Biochemist: A phenylalanine with a glycine for its neighbour sits in the middle of this mostly helical site. The target is a DUF86 domain-containing protein from Bacteroidales: MREEIRNVGRLEHMLQAINVLLEYRDKYSETDIKNDPILFFGFAKHIEIIGEAAYKLTLEYKAQHKEAPWAPIEKMRHILVHGYYKIDKDSVMQVLKEDIEPLKPIIQKLFDEELEKHKDEI

The starting design is a 94-residue helical minibinder: EDEEEFLEEILEFLEELAEIFERVLLSENKEERLKFALLYIDANLIQVAMEEDDDDDDEDDDEYYELKAEILDKFKSEFKELLKEVEEEEEEEQ

Here is the predicted structure of the unmutated complex.
């Protein structure tokens, strides 16, 4: 029960990051994002947050909600190399251009449903 | 072993923040870049909060994330102060 309440917070973290990415994505060109460390690390970190939050959802929750592509989302947690491996900047741009916007309606619906389900425990 | 990895991760994180700070200082569009840098810092603070809530096999990770949060809070304060100065300069030029 308490672990399921953490799922609400994880979904909220995913939405917050998705919204930041979508707000700022169209303000900059691909060249600007790839060549500016402020932009590059900022976008990459938010992508990583989406994957990290999805990874931390309970296994039971993800098994019950197969409408989300959990495995691809969880792999986003590896988008930023911990100084050990250089990340492919084209991979960051591909995720940003193709993968984030479709997630928003899915994660928004899941968050709204989980928040309502657990509103008395929050 | 684990201490050496811990130190390397902290140093690399500090290098990222230092590079961001340097790029802001050299930027012609400081206000916008500072706002985005603050979003980067806030995302890192969210990550720290998620890691502290996790099923904890390794209490050394807690110390790492506490130090990371302390560093993030210090940089956040410095970036907010710089943003305020930048916003004041733009108002005076008008």
């Amino acid at each position: 029960m308490r672990e399921e309440i953490r799922n609400v917070g994880r979904l909220e973290h995913m939405l917050q990051a998705i919204n930041v990415l979508l707000e700022y994505r169209d303000k900059y060109s691909e060249t600007d994002i790839k060549n500016d460390p402020i932009l590059f690390f900022g976008f990459a970190k938010h992508i990583e947050i989406i994957g990290e939050a999805a990874y931390k959802l309970t296994l039971e929750y993800k098994a019950q909600h197969k409408e989300a592509p959990w495995a691809p989302i969880e792999k986003m947690r590896h988008i930023l190399v911990h100084g050990y491996y250089k990340i492919d900047k084209d991979s960051v741009m591909q995720v940003l251009k193709e993968d984030i916007e479709p997630l928003k309606p899915i994660i928004q619906k899941l968050f709204d449903e989980e928040l309502e389900k657990h509103k008395d425990e929050i | 072993e684990d201490e050496e990895e811990f130190l390397e991760e902290i140093l690399e994180f500090l290098e990222e923040l230092a590079e961001i700070f340097e790029r802001v200082l050299l930027s012609e569009n400081k206000e916008e870049r500072l706002k985005f840098a603050l979003l980067y810092i806030d995302a890192n603070l969210i990550q720290v909060a998620m890691e502290e809530d996790d099923d904890d096999d390794d209490e050394d990770d807690d110390e790492y994330y506490e130090l990371k949060a302390e560093i993030l809070d210090k940089f956040k304060s410095e970036f907010k102060e710089l943003l305020k100065e930048v916003e004041e300069e733009e108002e005076e030029e008008q």

Structural biologist: That is target Phe41, which meets both the first and second helices of the binder. Every structure and outcome here is computed, and none is measured by experiment.

Biochemist: What happens with Glu15Ser and Ala37Ser in the binder?

Structural biologist: Glu15, on helix 1, has no steady partner, and Ala37, on helix 2, grazes target Ile38. The pair brings a large predicted loss against the parent, meaning the best design so far. The variant cannot be placed reliably, and such sparse contacts do not explain why.

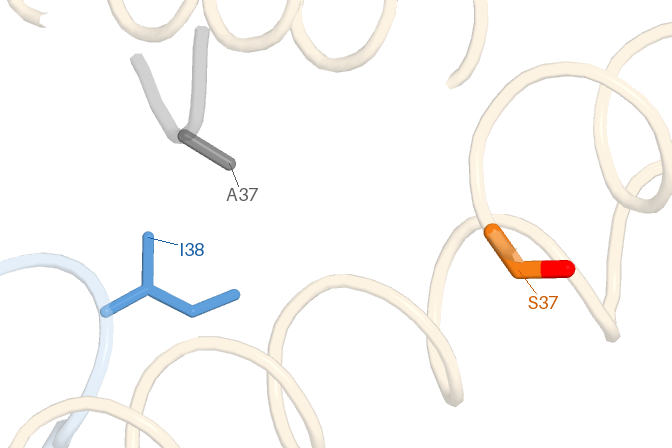
Ala37Ser laid onto the parent's pose near target Ile38, with the old side chain gray, the new one orange and the target blue. These views use one predicted model apiece and draw its polar contacts as dashes; the discussion ignores those that don't recur across predictions.

Biochemist: And Arg23Ser with Glu51Asp?

Structural biologist: Arg23, on helix 1, rests against target Pro37 and Ile38. Glu51, on helix 2, forms a salt bridge with target Lys56, close to the like-charged Glu52. Predicted binding is reduced, and no dependable pose emerges. Either shorter side chain may fail to reach its partners.

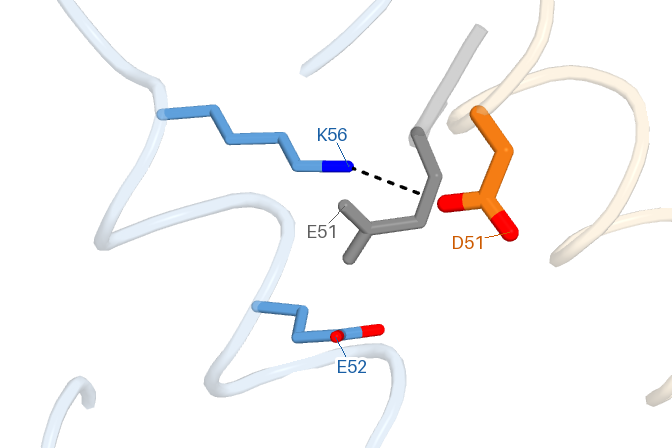
Glu51Asp beside target Glu52 and Lys56.

Biochemist: What about Glu12Pro, Phe36Ala, Leu39Ile and Ala43Gly together?

Structural biologist: Glu12, on helix 1, brushes target His82. On helix 2, Phe36 nestles among target Tyr24, Ile38, Leu39, Gly42 and Phe43, binder Leu39 meets target Val20 and Tyr24, and Ala43 meets target His46. The variant scores below the parent.

The binder shifts. Ala36 keeps only target Ile38 and Leu39, Ile39 touches target Tyr24 and Gly42, and the Gly43 backbone hydrogen-bonds to target His46. Losing the ring probably leaves a gap, though proline and glycine can also destabilize helices.

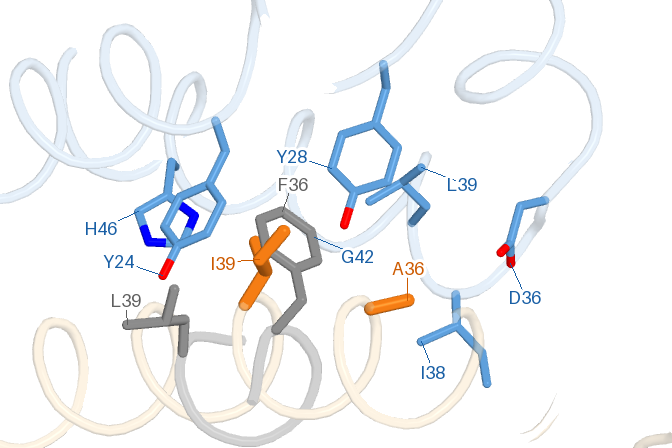
Phe36Ala and Leu39Ile among target Tyr24, Ile38, Leu39 and Gly42.

Biochemist: How do Glu12Asp and Tyr40Phe fare?

Structural biologist: Glu12 has just its glancing contact, while Tyr40, on helix 2, lies over target Phe41, Gly42 and Lys45. This is predicted to weaken binding. Asp12 has no lasting contact and Phe40 retains only target Phe41, so thinner packing may be responsible, through either mutation.

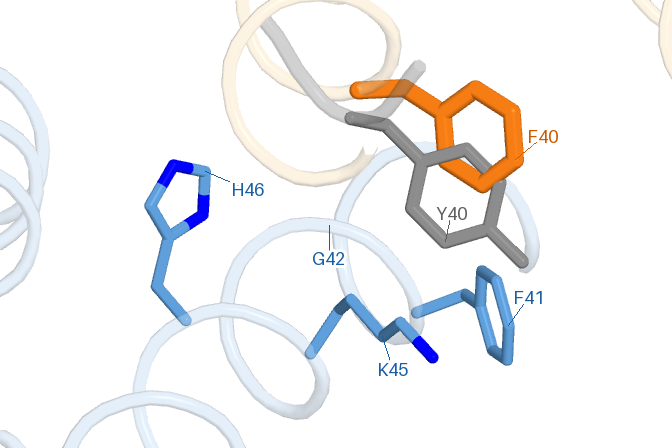
Tyr40Phe with target Phe41, Gly42, Lys45 and His46.

Biochemist: What of Glu12Ile, Glu32Phe, Phe36Leu and Asp54Ser?

Structural biologist: Glu12 skims target His82, and Glu32, on helix 2, skims target Lys27 and Tyr28. Phe36 fills its hydrophobic pocket, and Asp54, in a loop, pairs with target Lys56. Predicted binding is sharply reduced, with no trustworthy pose. A less filled pocket and a missing salt bridge are both plausible causes.

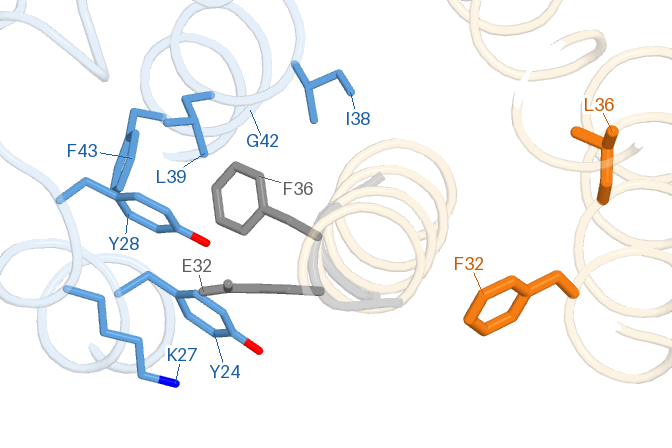
Phe36Leu and Glu32Phe laid onto the parent's pose, near target Tyr24, Lys27, Tyr28 and Phe43.

Biochemist: And Arg33Tyr with Met50Trp?

Structural biologist: Both are on helix 2. Arg33 makes a salt bridge to target Asp36, and Met50 lies among target Arg10, His13, Ile49, Glu52, Ala53 and Lys56. The result is a predicted loss, and the placement is uncertain. Tyrosine lacks the charge, and rigid tryptophan may not fit where flexible methionine does.

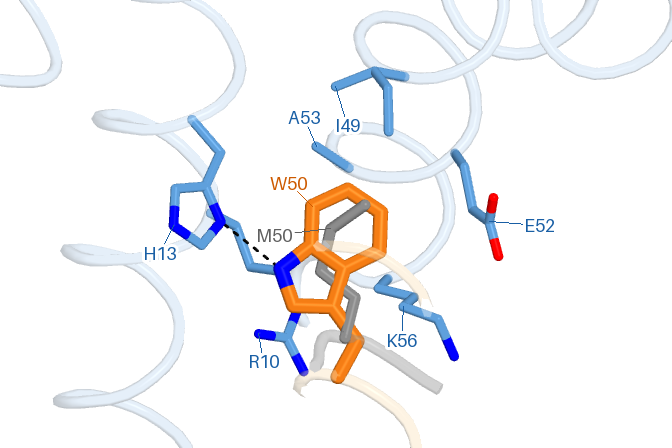
Met50Trp amid target Arg10, His13, Ile49, Glu52, Ala53 and Lys56.

Biochemist: What do Leu11Glu, Glu16Val and Asp53Glu do?

Structural biologist: On helix 1, Leu11 has no regular target contact and Glu16 leans on target Phe41. Asp53, ending helix 2, has a backbone hydrogen bond with target Arg6. The set is predicted to improve binding and becomes the parent.

Glu53 keeps that bond and adds a salt bridge to target Arg10, presumably through its extra reach. Val16 offers target Phe41 a nonpolar surface, and Glu11 stays off the interface. The credit cannot be divided.

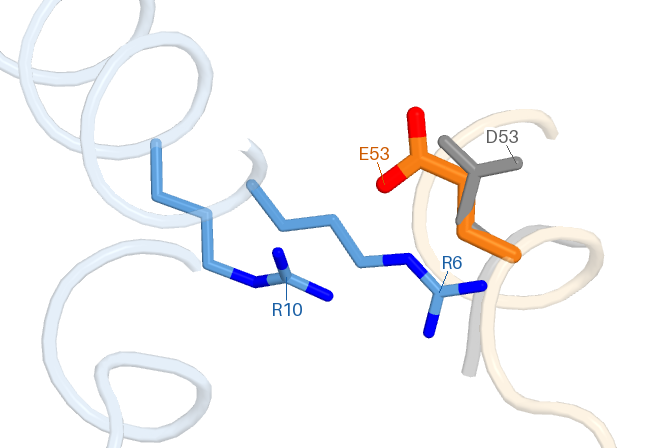
Asp53Glu with target Arg6 and Arg10.

Biochemist: How about Glu12Tyr and Arg23Met?

Structural biologist: Glu12 now grazes target His82 and Gly83, and Arg23 still covers target Pro37 and Ile38. Predicted binding is essentially unchanged, so the parent stays. Tyr12 finds no stable partner, and binder Asp55 loses a salt bridge to target Arg6. Met23 preserves arginine's packing, suggesting that the positive charge is dispensable there.

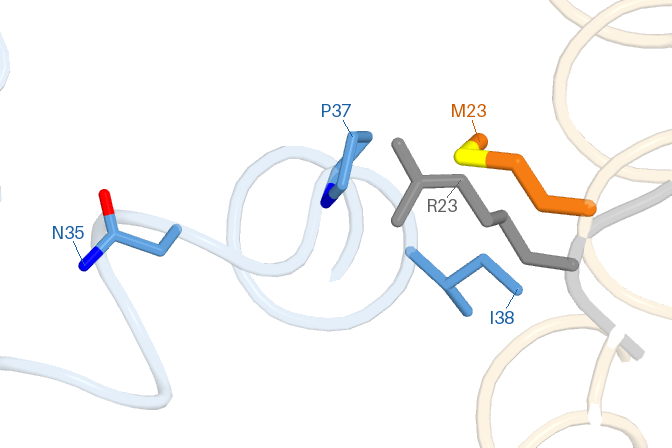
Arg23Met next to target Asn35, Pro37 and Ile38.

Biochemist: And Arg23Tyr, Asn44Gln and Ile46Phe?

Structural biologist: Arg23 sits on that same patch. On helix 2, Asn44 hydrogen-bonds to target Lys45 and Ile46 touches target His13. This variant scores far below the parent and has no convincing pose. The rings may crowd the interface, or the longer amide may misplace the hydrogen bond.

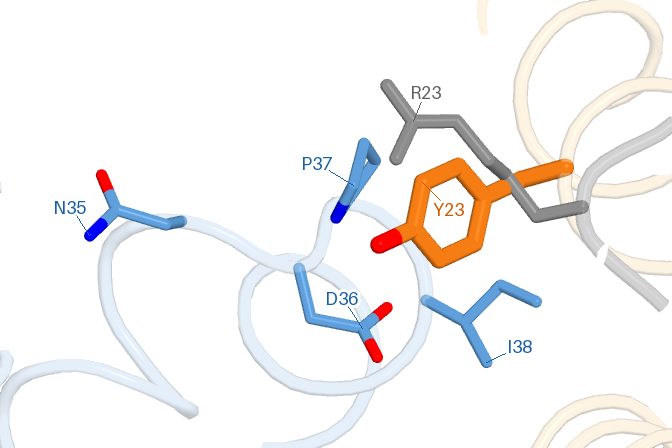
Arg23Tyr beside target Asn35, Asp36, Pro37 and Ile38.

Biochemist: What comes of Glu15Tyr with Tyr40Arg?

Structural biologist: Glu15 holds nothing steadily, whereas Tyr40 covers target Phe41, Gly42 and Lys45. A large predicted loss follows, leaving the pose unresolved. Arginine would remove a ring and bring positive charge near target Lys45, which is a likely problem.

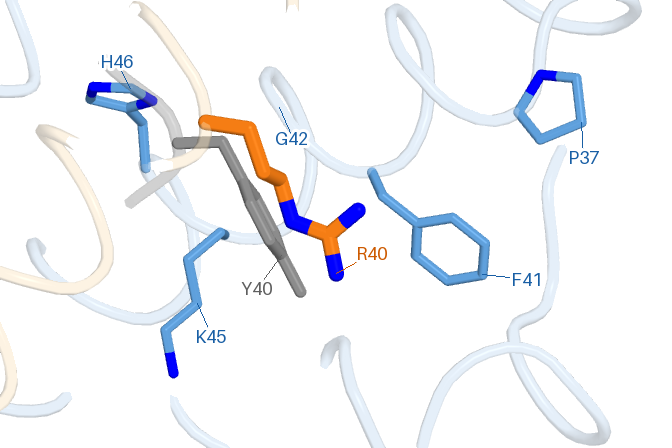
Tyr40Arg with target Pro37, Phe41, Gly42, Lys45 and His46.

Biochemist: And Glu31Val with Ile46Thr?

Structural biologist: Glu31, early in helix 2, is off the interface, and Ile46 contacts target His13. This scores above the parent, and both mutations carry forward. Thr46 still meets the histidine, and Val31 has no partner. Binder Glu32 gains packing against target Tyr28, and Arg33 against target Asp36 and Leu39, while Met50 loses target Glu52. A smaller polar residue may suit the histidine, or the helix may settle differently.

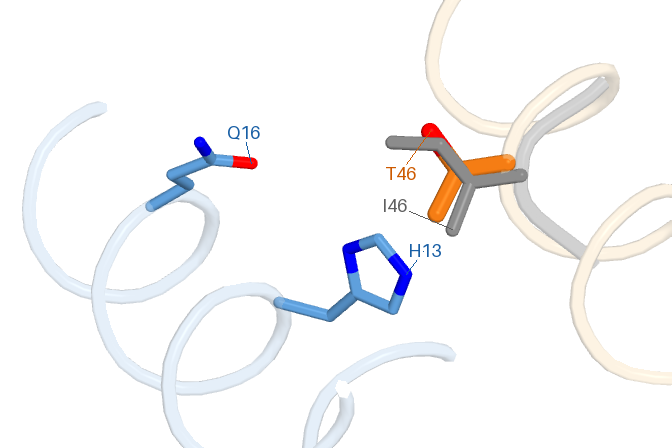
Ile46Thr near target His13 and Gln16.

Biochemist: What about Glu32Met and Tyr40Glu?

Structural biologist: Glu32 now hydrogen-bonds to target Tyr28, and Tyr40 remains over target Phe41, Gly42 and Lys45. The pair is predicted to impair binding severely. No reliable pose results. Glutamate might attract the lysine, but that apparently cannot repay losing both the ring and the hydrogen bond.

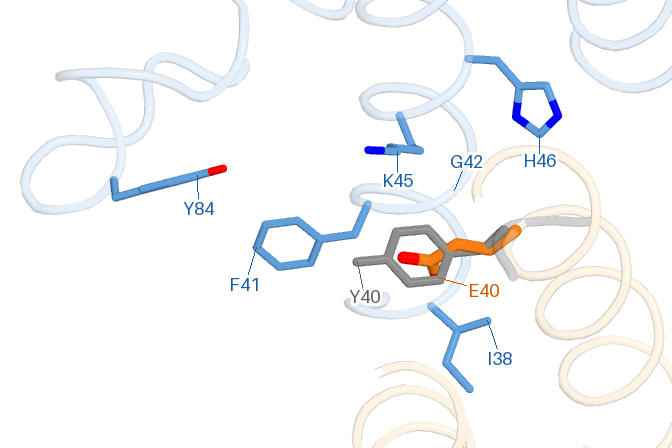
Tyr40Glu among target Phe41, Gly42, Lys45 and Tyr84.

Biochemist: How do Arg33His and Glu53Lys turn out?

Structural biologist: Arg33 pairs with target Asp36 and lies along Ile38 and Leu39, while Glu53 has its backbone bond to target Arg6. Predicted binding is greatly reduced. His33 makes a hydrogen bond in place of the salt bridge. Lys53 keeps the backbone bond but puts positive charge beside target Arg10. Poorer charge matching at both ends of helix 2 is the probable reason.

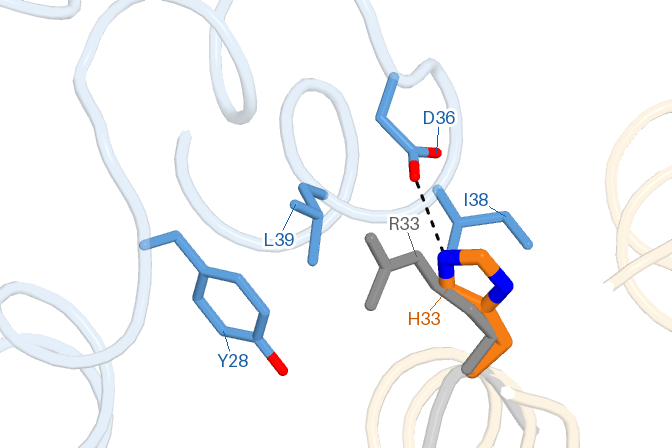
Arg33His with target Tyr28, Asp36, Ile38 and Leu39.

Biochemist: And Glu8Ala with Tyr40Phe?

Structural biologist: Glu8, on helix 1, has no consistent contact, and Tyr40 still rests on target Phe41, Gly42 and Lys45. This is a predicted gain and gives the new parent. Phe40 keeps those partners and adds target Tyr84. Binder Val16 and Glu19 engage target Tyr85, although Gln47 loses target Glu52.

Tyr40Phe was earlier part of a predicted loss alongside Glu12Asp, so the companion mutation or the changed background evidently matters.

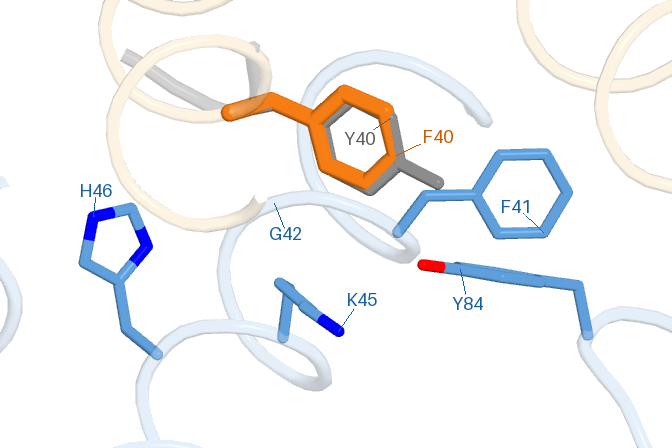
Tyr40Phe beside target Phe41, Gly42, Lys45, His46 and Tyr84.

Biochemist: What happens with Glu19Trp and Gln47Ala?

Structural biologist: Glu19, on helix 1, touches target Pro37 and hydrogen-bonds to Tyr85. Gln47, on helix 2, hydrogen-bonds to target Lys45 and Glu48 and lies against Ile49. The variant scores far below the parent. Trp19 spreads over target Pro37, Phe41 and Tyr85, but Ala47 hardly reaches the target. New contacts, including some elsewhere, seem not to offset the lost hydrogen bonds.

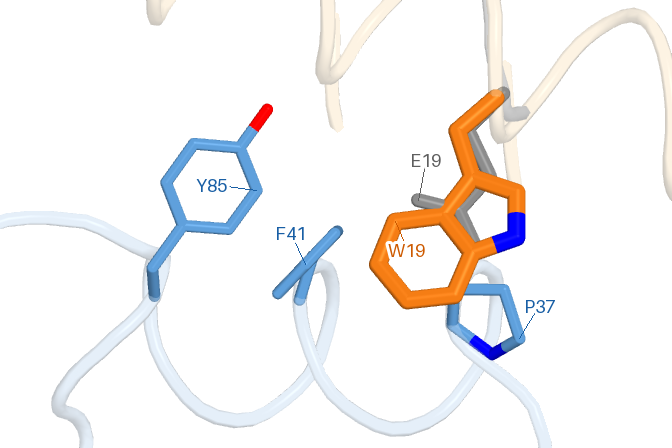
Glu19Trp with target Pro37, Phe41 and Tyr85.

Biochemist: And Glu15Ser, Arg23Glu, Ala37Ser and Asp62Gln?

Structural biologist: Glu15 brushes target Tyr85, Arg23 covers target Pro37 and Ile38, Ala37 grazes that isoleucine, and Asp62, on helix 3, has no partner. Together they are predicted to strengthen binding, and all are kept.

Ser15 settles against target Tyr85, Glu23 preserves the packing despite nearby target Asp36, and contacts at 37 and 62 stay as they were. The same serines brought a large predicted loss in the starting design, so context appears decisive, perhaps because helix 1 now engages the target's tyrosine loop.

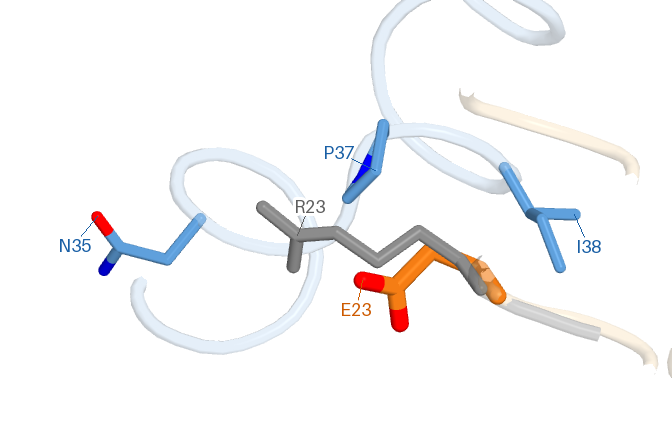
Arg23Glu near target Asn35, Pro37 and Ile38.

Biochemist: What about Glu12Arg, Val16Phe, Phe36Ile and Met50Asp?

Structural biologist: Glu12 now lies along target Gly83, Tyr84 and Tyr85, hydrogen-bonding to the Tyr84 backbone. Val16 meets target Phe41 and both tyrosines, and Phe36 and Met50 occupy their pockets. The predicted loss is large, with no credible pose. Several anchors change at once, and burying aspartate near target Glu52 may be especially costly.

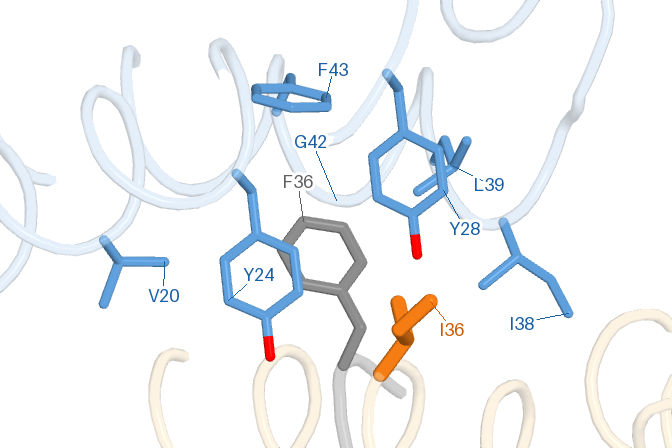
Phe36Ile among target Tyr24, Ile38, Leu39, Gly42 and Phe43.

Biochemist: Which design is best overall?

Structural biologist: The current parent, carrying Glu8Ala, Leu11Glu, Glu15Ser, Glu16Val, Arg23Glu, Glu31Val, Ala37Ser, Tyr40Phe, Ile46Thr, Asp53Glu and Asp62Gln. It scores far above the start and has a confidently predicted interface: EDEEEFLAEIEEFLSVLAEIFEEVLLSENKVERLKFSLLFIDANLTQVAMEEEDDDDDEDDQEYYELKAEILDKFKSEFKELLKEVEEEEEEEQ

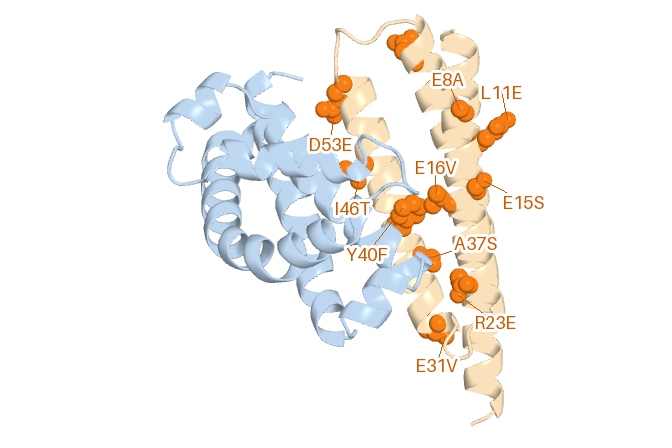
The final complex, with the target pale blue, the binder pale orange and side chains that differ from the start as orange spheres.

Biochemist: So what does this target want from a binder?

Structural biologist: The predictions favor nonpolar anchors along helix 2: phenylalanine at 36 for the pocket by target Tyr24, an aromatic ring at 40 over target Phe41 and Gly42, and flexible methionine at 50. On helix 1, they favor compact Val16 against target Phe41, with Glu12, Ser15 and Glu19 meeting the loop that bears target Tyr84 and Tyr85. Position 23 accepts long, flexible side chains of varied charge.

Around these, the favored design matches polar partners: Arg33 to target Asp36, the amides of Asn44 and Gln47 to target Lys45, and acids at 51, 53 and 54 to target Lys56 and Arg10.

Because mutations come in groups, each rule is an inference. Still, the predictions argue against shrinking 36 or 47, charging 40, placing a bulky ring at 46 or 50 or an acid at 50, and setting a positive charge opposite target Arg10.